# Fitting a nanobody to a DUF2218 protein

How does a binder grip a surface that mixes acidic side chains, hydrophobic patches and strand backbone seeking hydrogen bonds? That is the problem facing this nanobody on a DUF2218 domain-containing protein from Actinomycetes. All structures and binding outcomes here are computed, not measured.

Target: MLQPMDGIMTSTAHVTSDRPMRYGKQLASHFSHKIEASWNKDSATGTAVFPIADTSDSVRCDMSADEGQLVLVLNGPAEHIGQFEEIVARHLLRFAKPGELEVTFVRDNGESSAFVYEEE

Starting nanobody: QVQLQESGGGLVQPGGSLRLSCAASGFTVSMSAMSWVRQAPGEGREWVSFIQPKSGDTLYADSVKGRFTIARDNVKNTLYLLMDSLKSDDTAVYYCAKVKGMAFNNPPGYWGQGTQVTVSS

Co-folded model of the target and the binder:
């Protein structure tokens, strides 16, 4: 039996950086080549909308640069949120030097996922 | 070279407490992403806890949340796992791990020989 109202999950990361605007713009620009994504430099915000394969659903990532941090908010079906936490975190971490950024997503149910890029 | 040596395991009754230690050399614990993982007999590895190097943000598997605490001592270059309210399900060999490369909650890495924790009913 299908669950027509599968839970929607919100997951938030506060990524400490001295260059949050740069990373937000770079992340949105990168995704815009494949999906609906954009960055507004005047508001220091952006969005990316990730289609979920073989469905009509999506996961939305709202990005905002704040003083000293880039805030990433994912919203979408709970069973897919983890996939897009990893996709967003992996791409963001690759833009930076190993050890420069840390990404920790905290979901509205209290679960957390941590992503790092360390020197070999 | 990275070296990790776990200690502090032992036999404890349910409800008891233990503190595991992981002495590290060849790198700085406080500047590295560090994890605890465990392996019960006949089971696969289970991630237990993780700590981010810069922020010190800590994460825990649901099975241990509220009972276990990961901590670091920068002077001794040592990682700890403080275990309270131990249950028989916590019986396992516990490994300290240094994360390498691009890593997520249950990262592979360099890890030690392990220390046995046994919670007897």
């Amino acid at each position: 039996m299908l669950q027509p109202m599968d839970g929607i999950m919100t997951s938030t990361a506060h990524v400490t950086s001295d260059r949050p605007m740069r990373y937000g713009k770079q992340l949105a620009s990168h995704f815009s080549h494949k999906i609906e994504a954009s960055w507004n430099k005047d508001s220091a915000t952006g969005t990316a909308v990730f289609p979920i394969a073989d469905t009509s659903d999506s996961v939305r990532c709202d990005m905002s640069a704040d003083e000293g941090q880039l805030v990433l908010v994912l919203n979408g079906p709970a069973e897919h949120i983890g996939q897009f936490e990893e996709i967003v975190a992996r791409h963001l971490l690759r833009f930076a030097k190993p050890g420069e950024l840390e990404v920790t997503f905290v979901r509205d149910n209290g679960e957390s996922s941590a992503f790092v890029y360390e020197e070999e | 070279q990275v070296q990790l040596q776990e200690s502090g395991g032992g036999l404890v009754q349910p409800g008891g407490s233990l503190r595991l230690s992981c002495a590290a050399s060849g790198f700085t614990v406080s500047m590295s992403a560090m994890s605890w993982v465990r392996q019960a007999p006949g089971e696969g590895r289970e991630w237990v806890s993780f700590i981010q190097p810069k922020s010190g943000d800590t994460l825990y598997a649901d099975s241990v949340k509220g009972r276990f605490t990961i901590a670091r001592d920068n002077v001794k270059n040592t990682l700890y796992l403080l275990m309270d309210s131990l249950k028989s399900d916590d019986t396992a060999v516990y490994y300290c791990a240094k994360v390498k490369g691009m890593a997520f909650n249950n990262p592979p890495g360099y890890w030690g020989q392990g220390t046995q924790v046994t919670v007897s009913s």

Numbering is sequential along each chain. Each mutant is compared with the parent, the best design so far.

## 1. K54Y

Q: Is K54Y a good or bad idea for predicted binding?

A: Bad: predicted binding drops sharply. In CDR2, K54 rests against target E102 and hydrogen-bonds to the backbone of target G99 and E100. Tyrosine removes a positive charge that probably suits this acidic loop, and the mutant has no reliable pose.

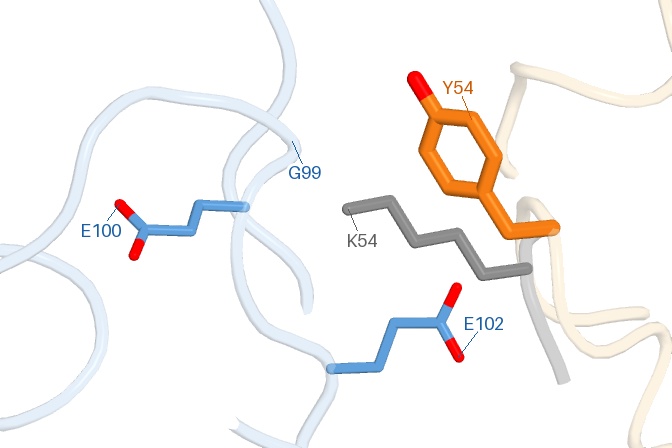
K54Y on the parent's pose, with the old side chain gray, the new one orange, and target G99, E100 and E102 blue. The close-ups each come from a single predicted structure, whose polar contacts are dashed; only those that persist from model to model count as bonds in the text.

## 2. Q52R/N105E

Q: What does Q52R/N105E do to modelled binding?

A: It greatly impairs modelled binding, leaving the placement uncertain. CDR2's Q52 hydrogen-bonds to target V103 and T104, and CDR3's N105 to the backbone of target A114. Both become longer and charged, and either could be responsible.

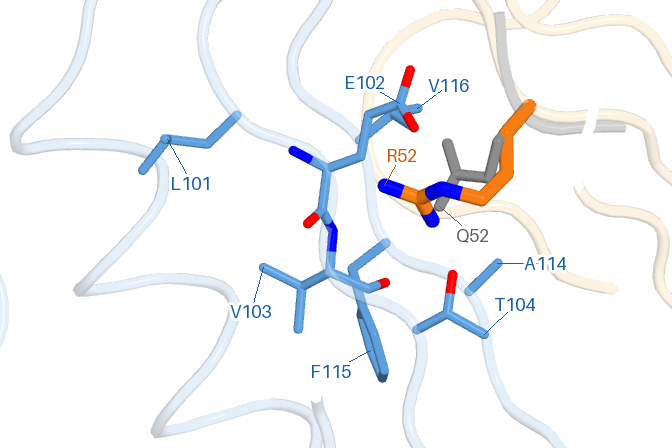
Q52R on the parent's pose, near target E102, V103 and T104.

## 3. F50V

Q: If F50V were made, would predicted binding suffer?

A: Yes, it is expected to suffer. The F50 ring in CDR2 covers target A114 and V116. Valine may be too short to reach this hydrophobic patch, though no dependable pose confirms that.

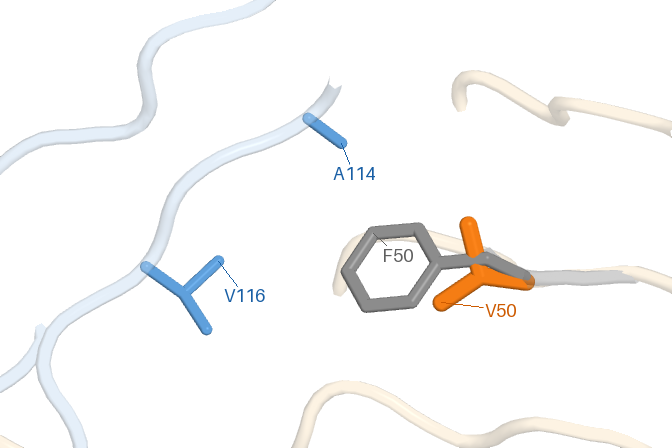
F50V on the parent's pose, beside target A114 and V116.

## 4. A33L

Q: Estimate whether A33L improves, impairs or maintains binding.

A: It likely impairs binding, by prediction. CDR1's A33 nestles against target V116 and E118, with its backbone hydrogen-bonded to the latter. The mutant lacks a convincing fit, perhaps because leucine crowds this close approach.

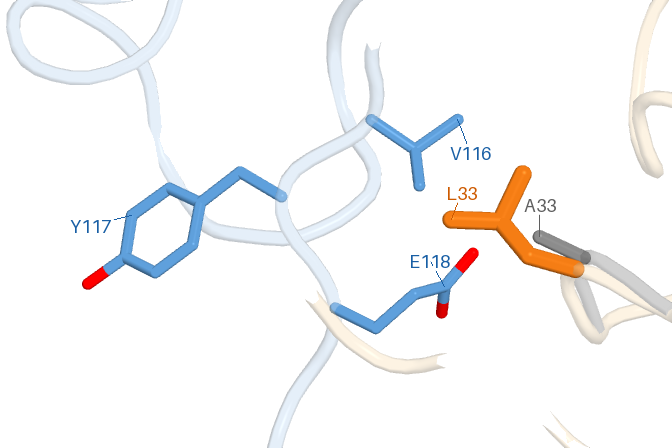
A33L on the parent's pose, with target V116, Y117 and E118.

## 5. L59Q/A103K

Q: Will L59Q/A103K let the modelled nanobody engage more strongly?

A: No, less strongly in the model, with no clear pose. CDR2's L59 lies along target S112 to A114, while CDR3's A103 pairs backbones with target V116. Lost hydrophobic packing or added bulk and charge could each contribute.

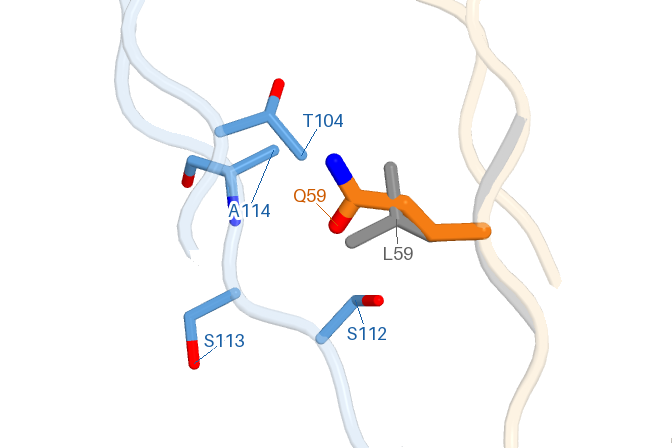
L59Q on the parent's pose, near target S112, S113 and A114.

## 6. Q52N

Q: Q52N: good idea or bad idea for predicted binding?

A: Bad idea; predicted binding falls steeply, and the pose becomes uncertain. Asparagine keeps the amide of nanobody Q52 but is one carbon shorter. It may fall short of target V103 and T104, stranding a polar group without partners.

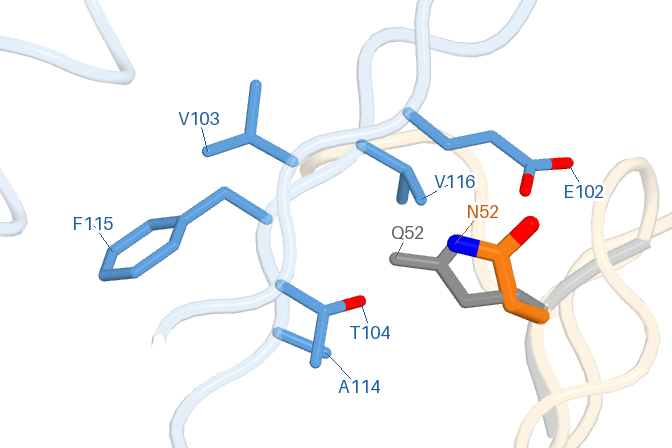
Q52N on the parent's pose, beside target E102, V103 and T104.

## 7. G101D

Q: Explain what G101D does to computed binding.

A: It severely impairs computed binding. CDR3's G101 makes a backbone-to-backbone hydrogen bond with target E118. Aspartate brings bulk and negative charge toward an acidic stretch, which may explain why no trustworthy pose emerges.

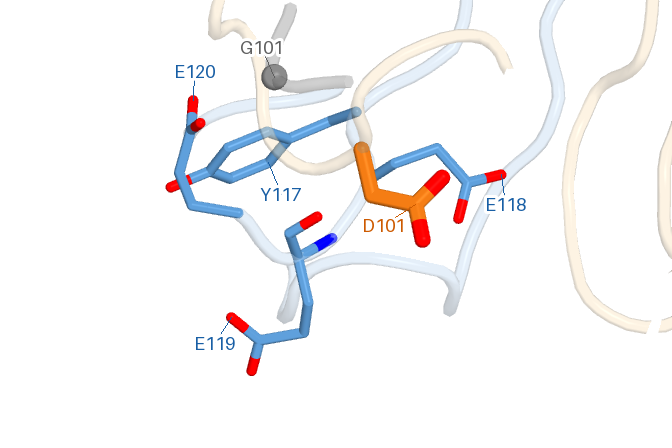
G101D on the parent's pose, with target E118, E119 and E120.

## 8. Q52L/N105M

Q: Would predicted binding suffer with Q52L/N105M?

A: No, predicted binding improves, and this mutant becomes the parent. Nanobody L52 and M105 still touch target E102 and S113 respectively, but lose their predecessors' hydrogen bonds. Nanobody M102 gains contact with target R90, while A33 loses its bond to target E118 and F104 leaves target E86. Nonpolar side chains may be cheaper to bury here, but neither mutation can be credited alone.

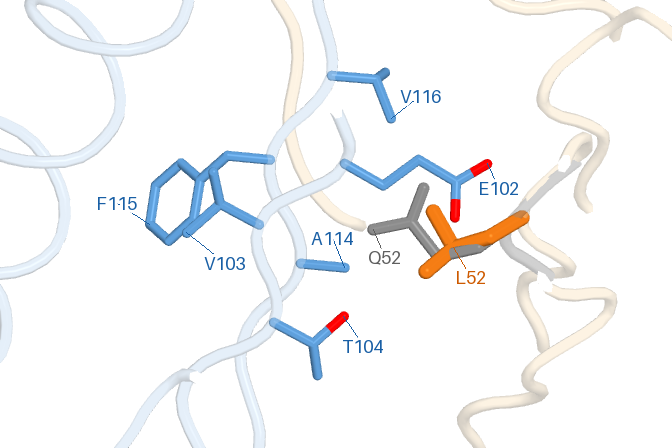
Q52L near target E102, V103 and T104.

## 9. P107D

Q: Is P107D expected to improve, impair or maintain binding?

A: It is expected to improve binding greatly, and is carried forward. Neither residue at this CDR3 position steadily touches the target. However, target E118 trades its packing against nanobody A33 for hydrogen bonds with nanobody S32 and the A33 backbone, plus a salt bridge with nanobody K98. Replacing proline may let the loop settle differently.

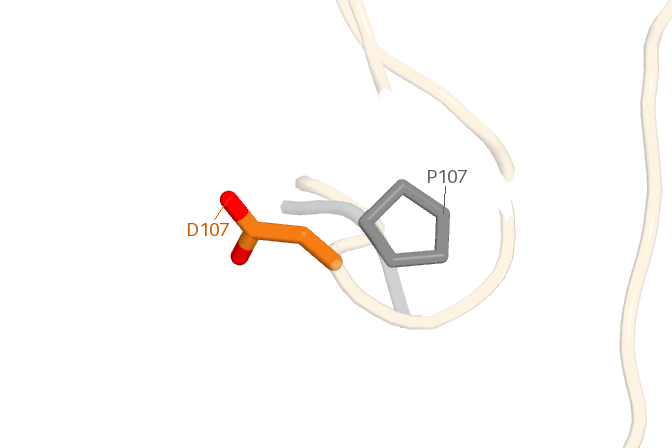
P107D, with no target residue close enough to draw.

## 10. P53K

Q: Will P53K strengthen the predicted grip on the target?

A: No, the predicted grip is far weaker. CDR2's P53 only grazes target E102 and E118. Lysine adds a backbone hydrogen bond to target E102, but nanobody K98 loses its salt bridge to target E118, possibly the greater cost.

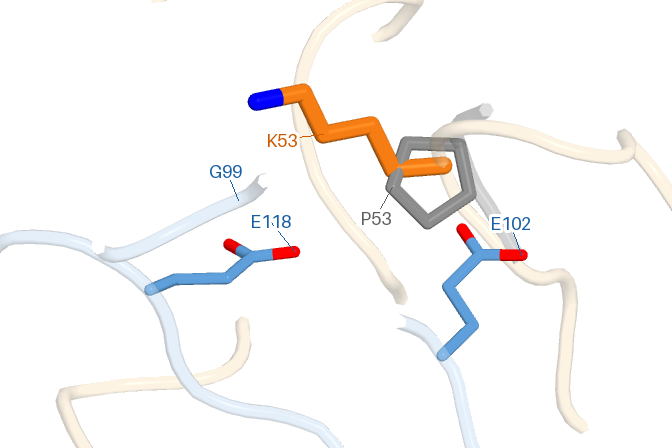
P53K with target G99, E102 and E118.

## 11. K54Y

Q: In the current parent, is K54Y a good or bad idea for predicted binding?

A: Bad again: predicted binding plunges, without a reliable pose. Nanobody K54 still contacts target E102 and the backbone of target E100. The same result in two backgrounds suggests that this loop prefers a flexible cation to an aromatic ring.

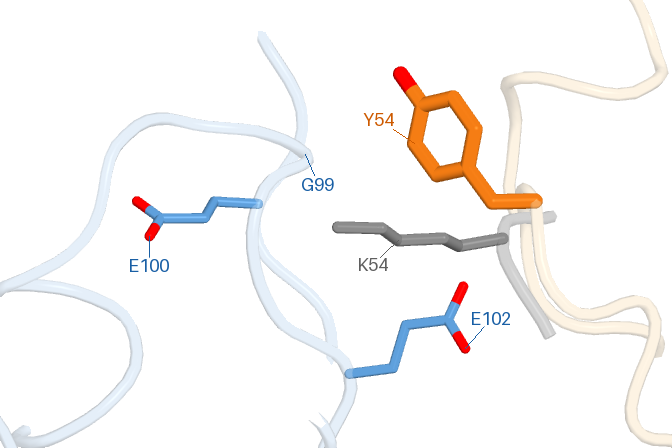
K54Y on the parent's pose, beside target G99, E100 and E102.

## 12. P53G

Q: Explain how P53G affects modelled binding.

A: It enhances modelled binding and joins the parent. Where proline merely brushes the target, glycine makes a backbone hydrogen bond to target E102. Nanobody L59 gains contact with target T104, although S32 loses its bond to target E118. Unlike lysine, glycine preserves the nanobody's K98 salt bridge, perhaps because it needs so little room.

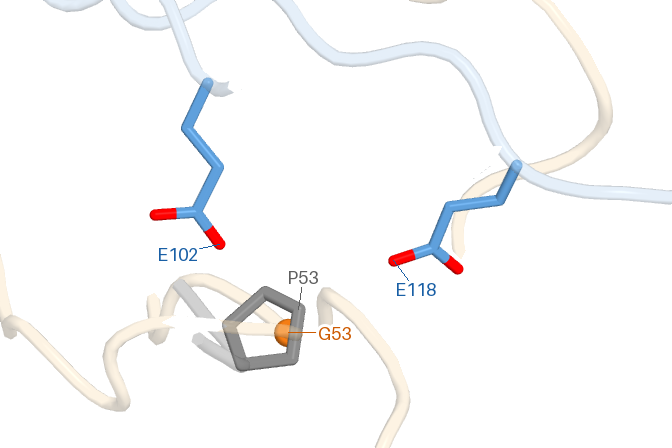
P53G near target E102 and E118.

## 13. A103I

Q: If A103I were made, would computed binding suffer?

A: Yes, computed binding suffers badly. The backbone pairing with target V116 survives, but nanobody L59 loses contact with target S112, and K98 its salt bridge to target E118. The branched side chain may shift the wider interface.

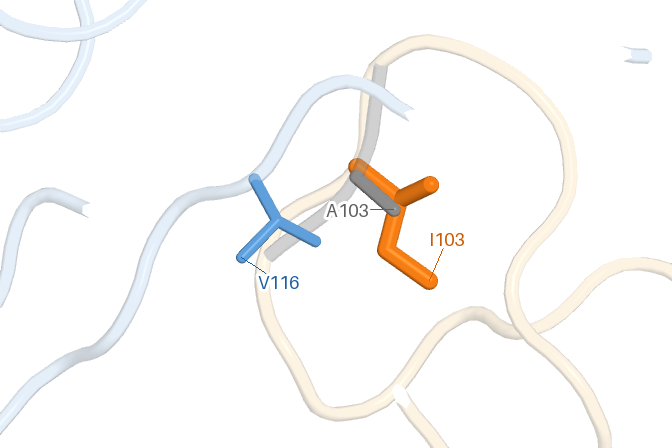
A103I beside target V116.

## 14. G53D/G101F

Q: Estimate whether G53D/G101F improves, impairs or maintains binding.

A: It is predicted to impair binding heavily, leaving no credible pose. Both nanobody glycines bond through their backbones, G53 to target E102 and G101 to target E118. Charge repulsion at the first or crowding at the second could be responsible.

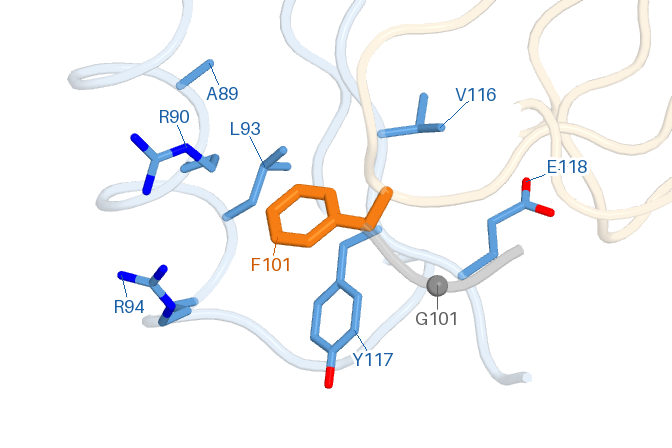
G101F on the parent's pose, near target R90, L93, Y117 and E118.

## 15. F104G

Q: Will F104G let the modelled nanobody engage more strongly?

A: Yes, more strongly by prediction, so it is kept. CDR3's F104 leans on target S113 and F115, whereas glycine only skims target R90, A114 and F115. Nanobody M102 gains a backbone hydrogen bond to target R90, suggesting that extra room or flexibility outweighs the lost packing.

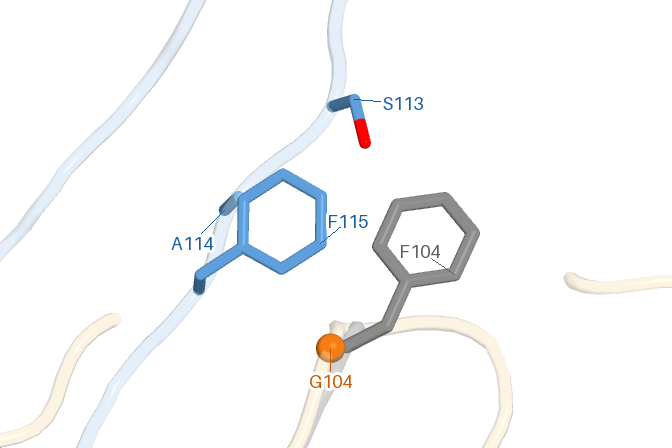
F104G with target S113, A114 and F115.

## What this target wants

The best design carries Q52L/P53G/F104G/N105M/P107D. It has a confidently modelled interface and ranks far above the start in predicted binding.

Final nanobody: QVQLQESGGGLVQPGGSLRLSCAASGFTVSMSAMSWVRQAPGEGREWVSFILGKSGDTLYADSVKGRFTIARDNVKNTLYLLMDSLKSDDTAVYYCAKVKGMAGMNDPGYWGQGTQVTVSS

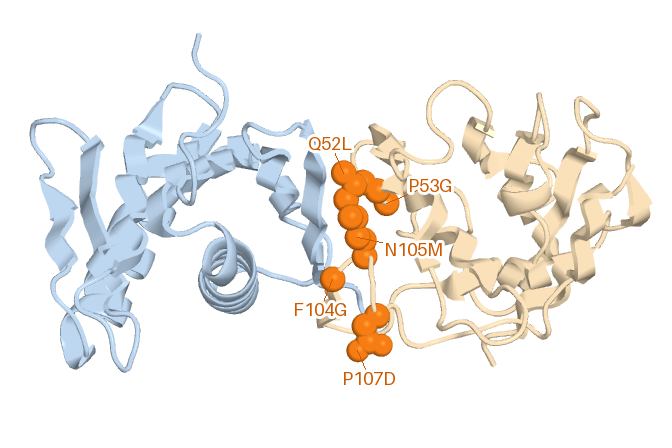
The final complex, with the target pale blue, the nanobody pale orange and side chains that differ from the start as orange spheres.

The predictions favor backbone pairing of nanobody G101, A103 and M105 with target E118, V116 and A114. Target E102 takes hydrogen bonds from nanobody G53, K54 and S55, while target E118 engages nanobody A33 and the positively charged K98. Nanobody F50, L59 and M102 supply hydrophobic packing, the last against the target's helix.

They also favor nonpolar L52 and M105 as a pair, glycine at nanobody positions 53 and 104, and aspartate over proline at 107, outside the contact surface. They argue against larger side chains at 33, 101 and 103, a small valine at 50, asparagine at 52, lysine at 53 and tyrosine at 54.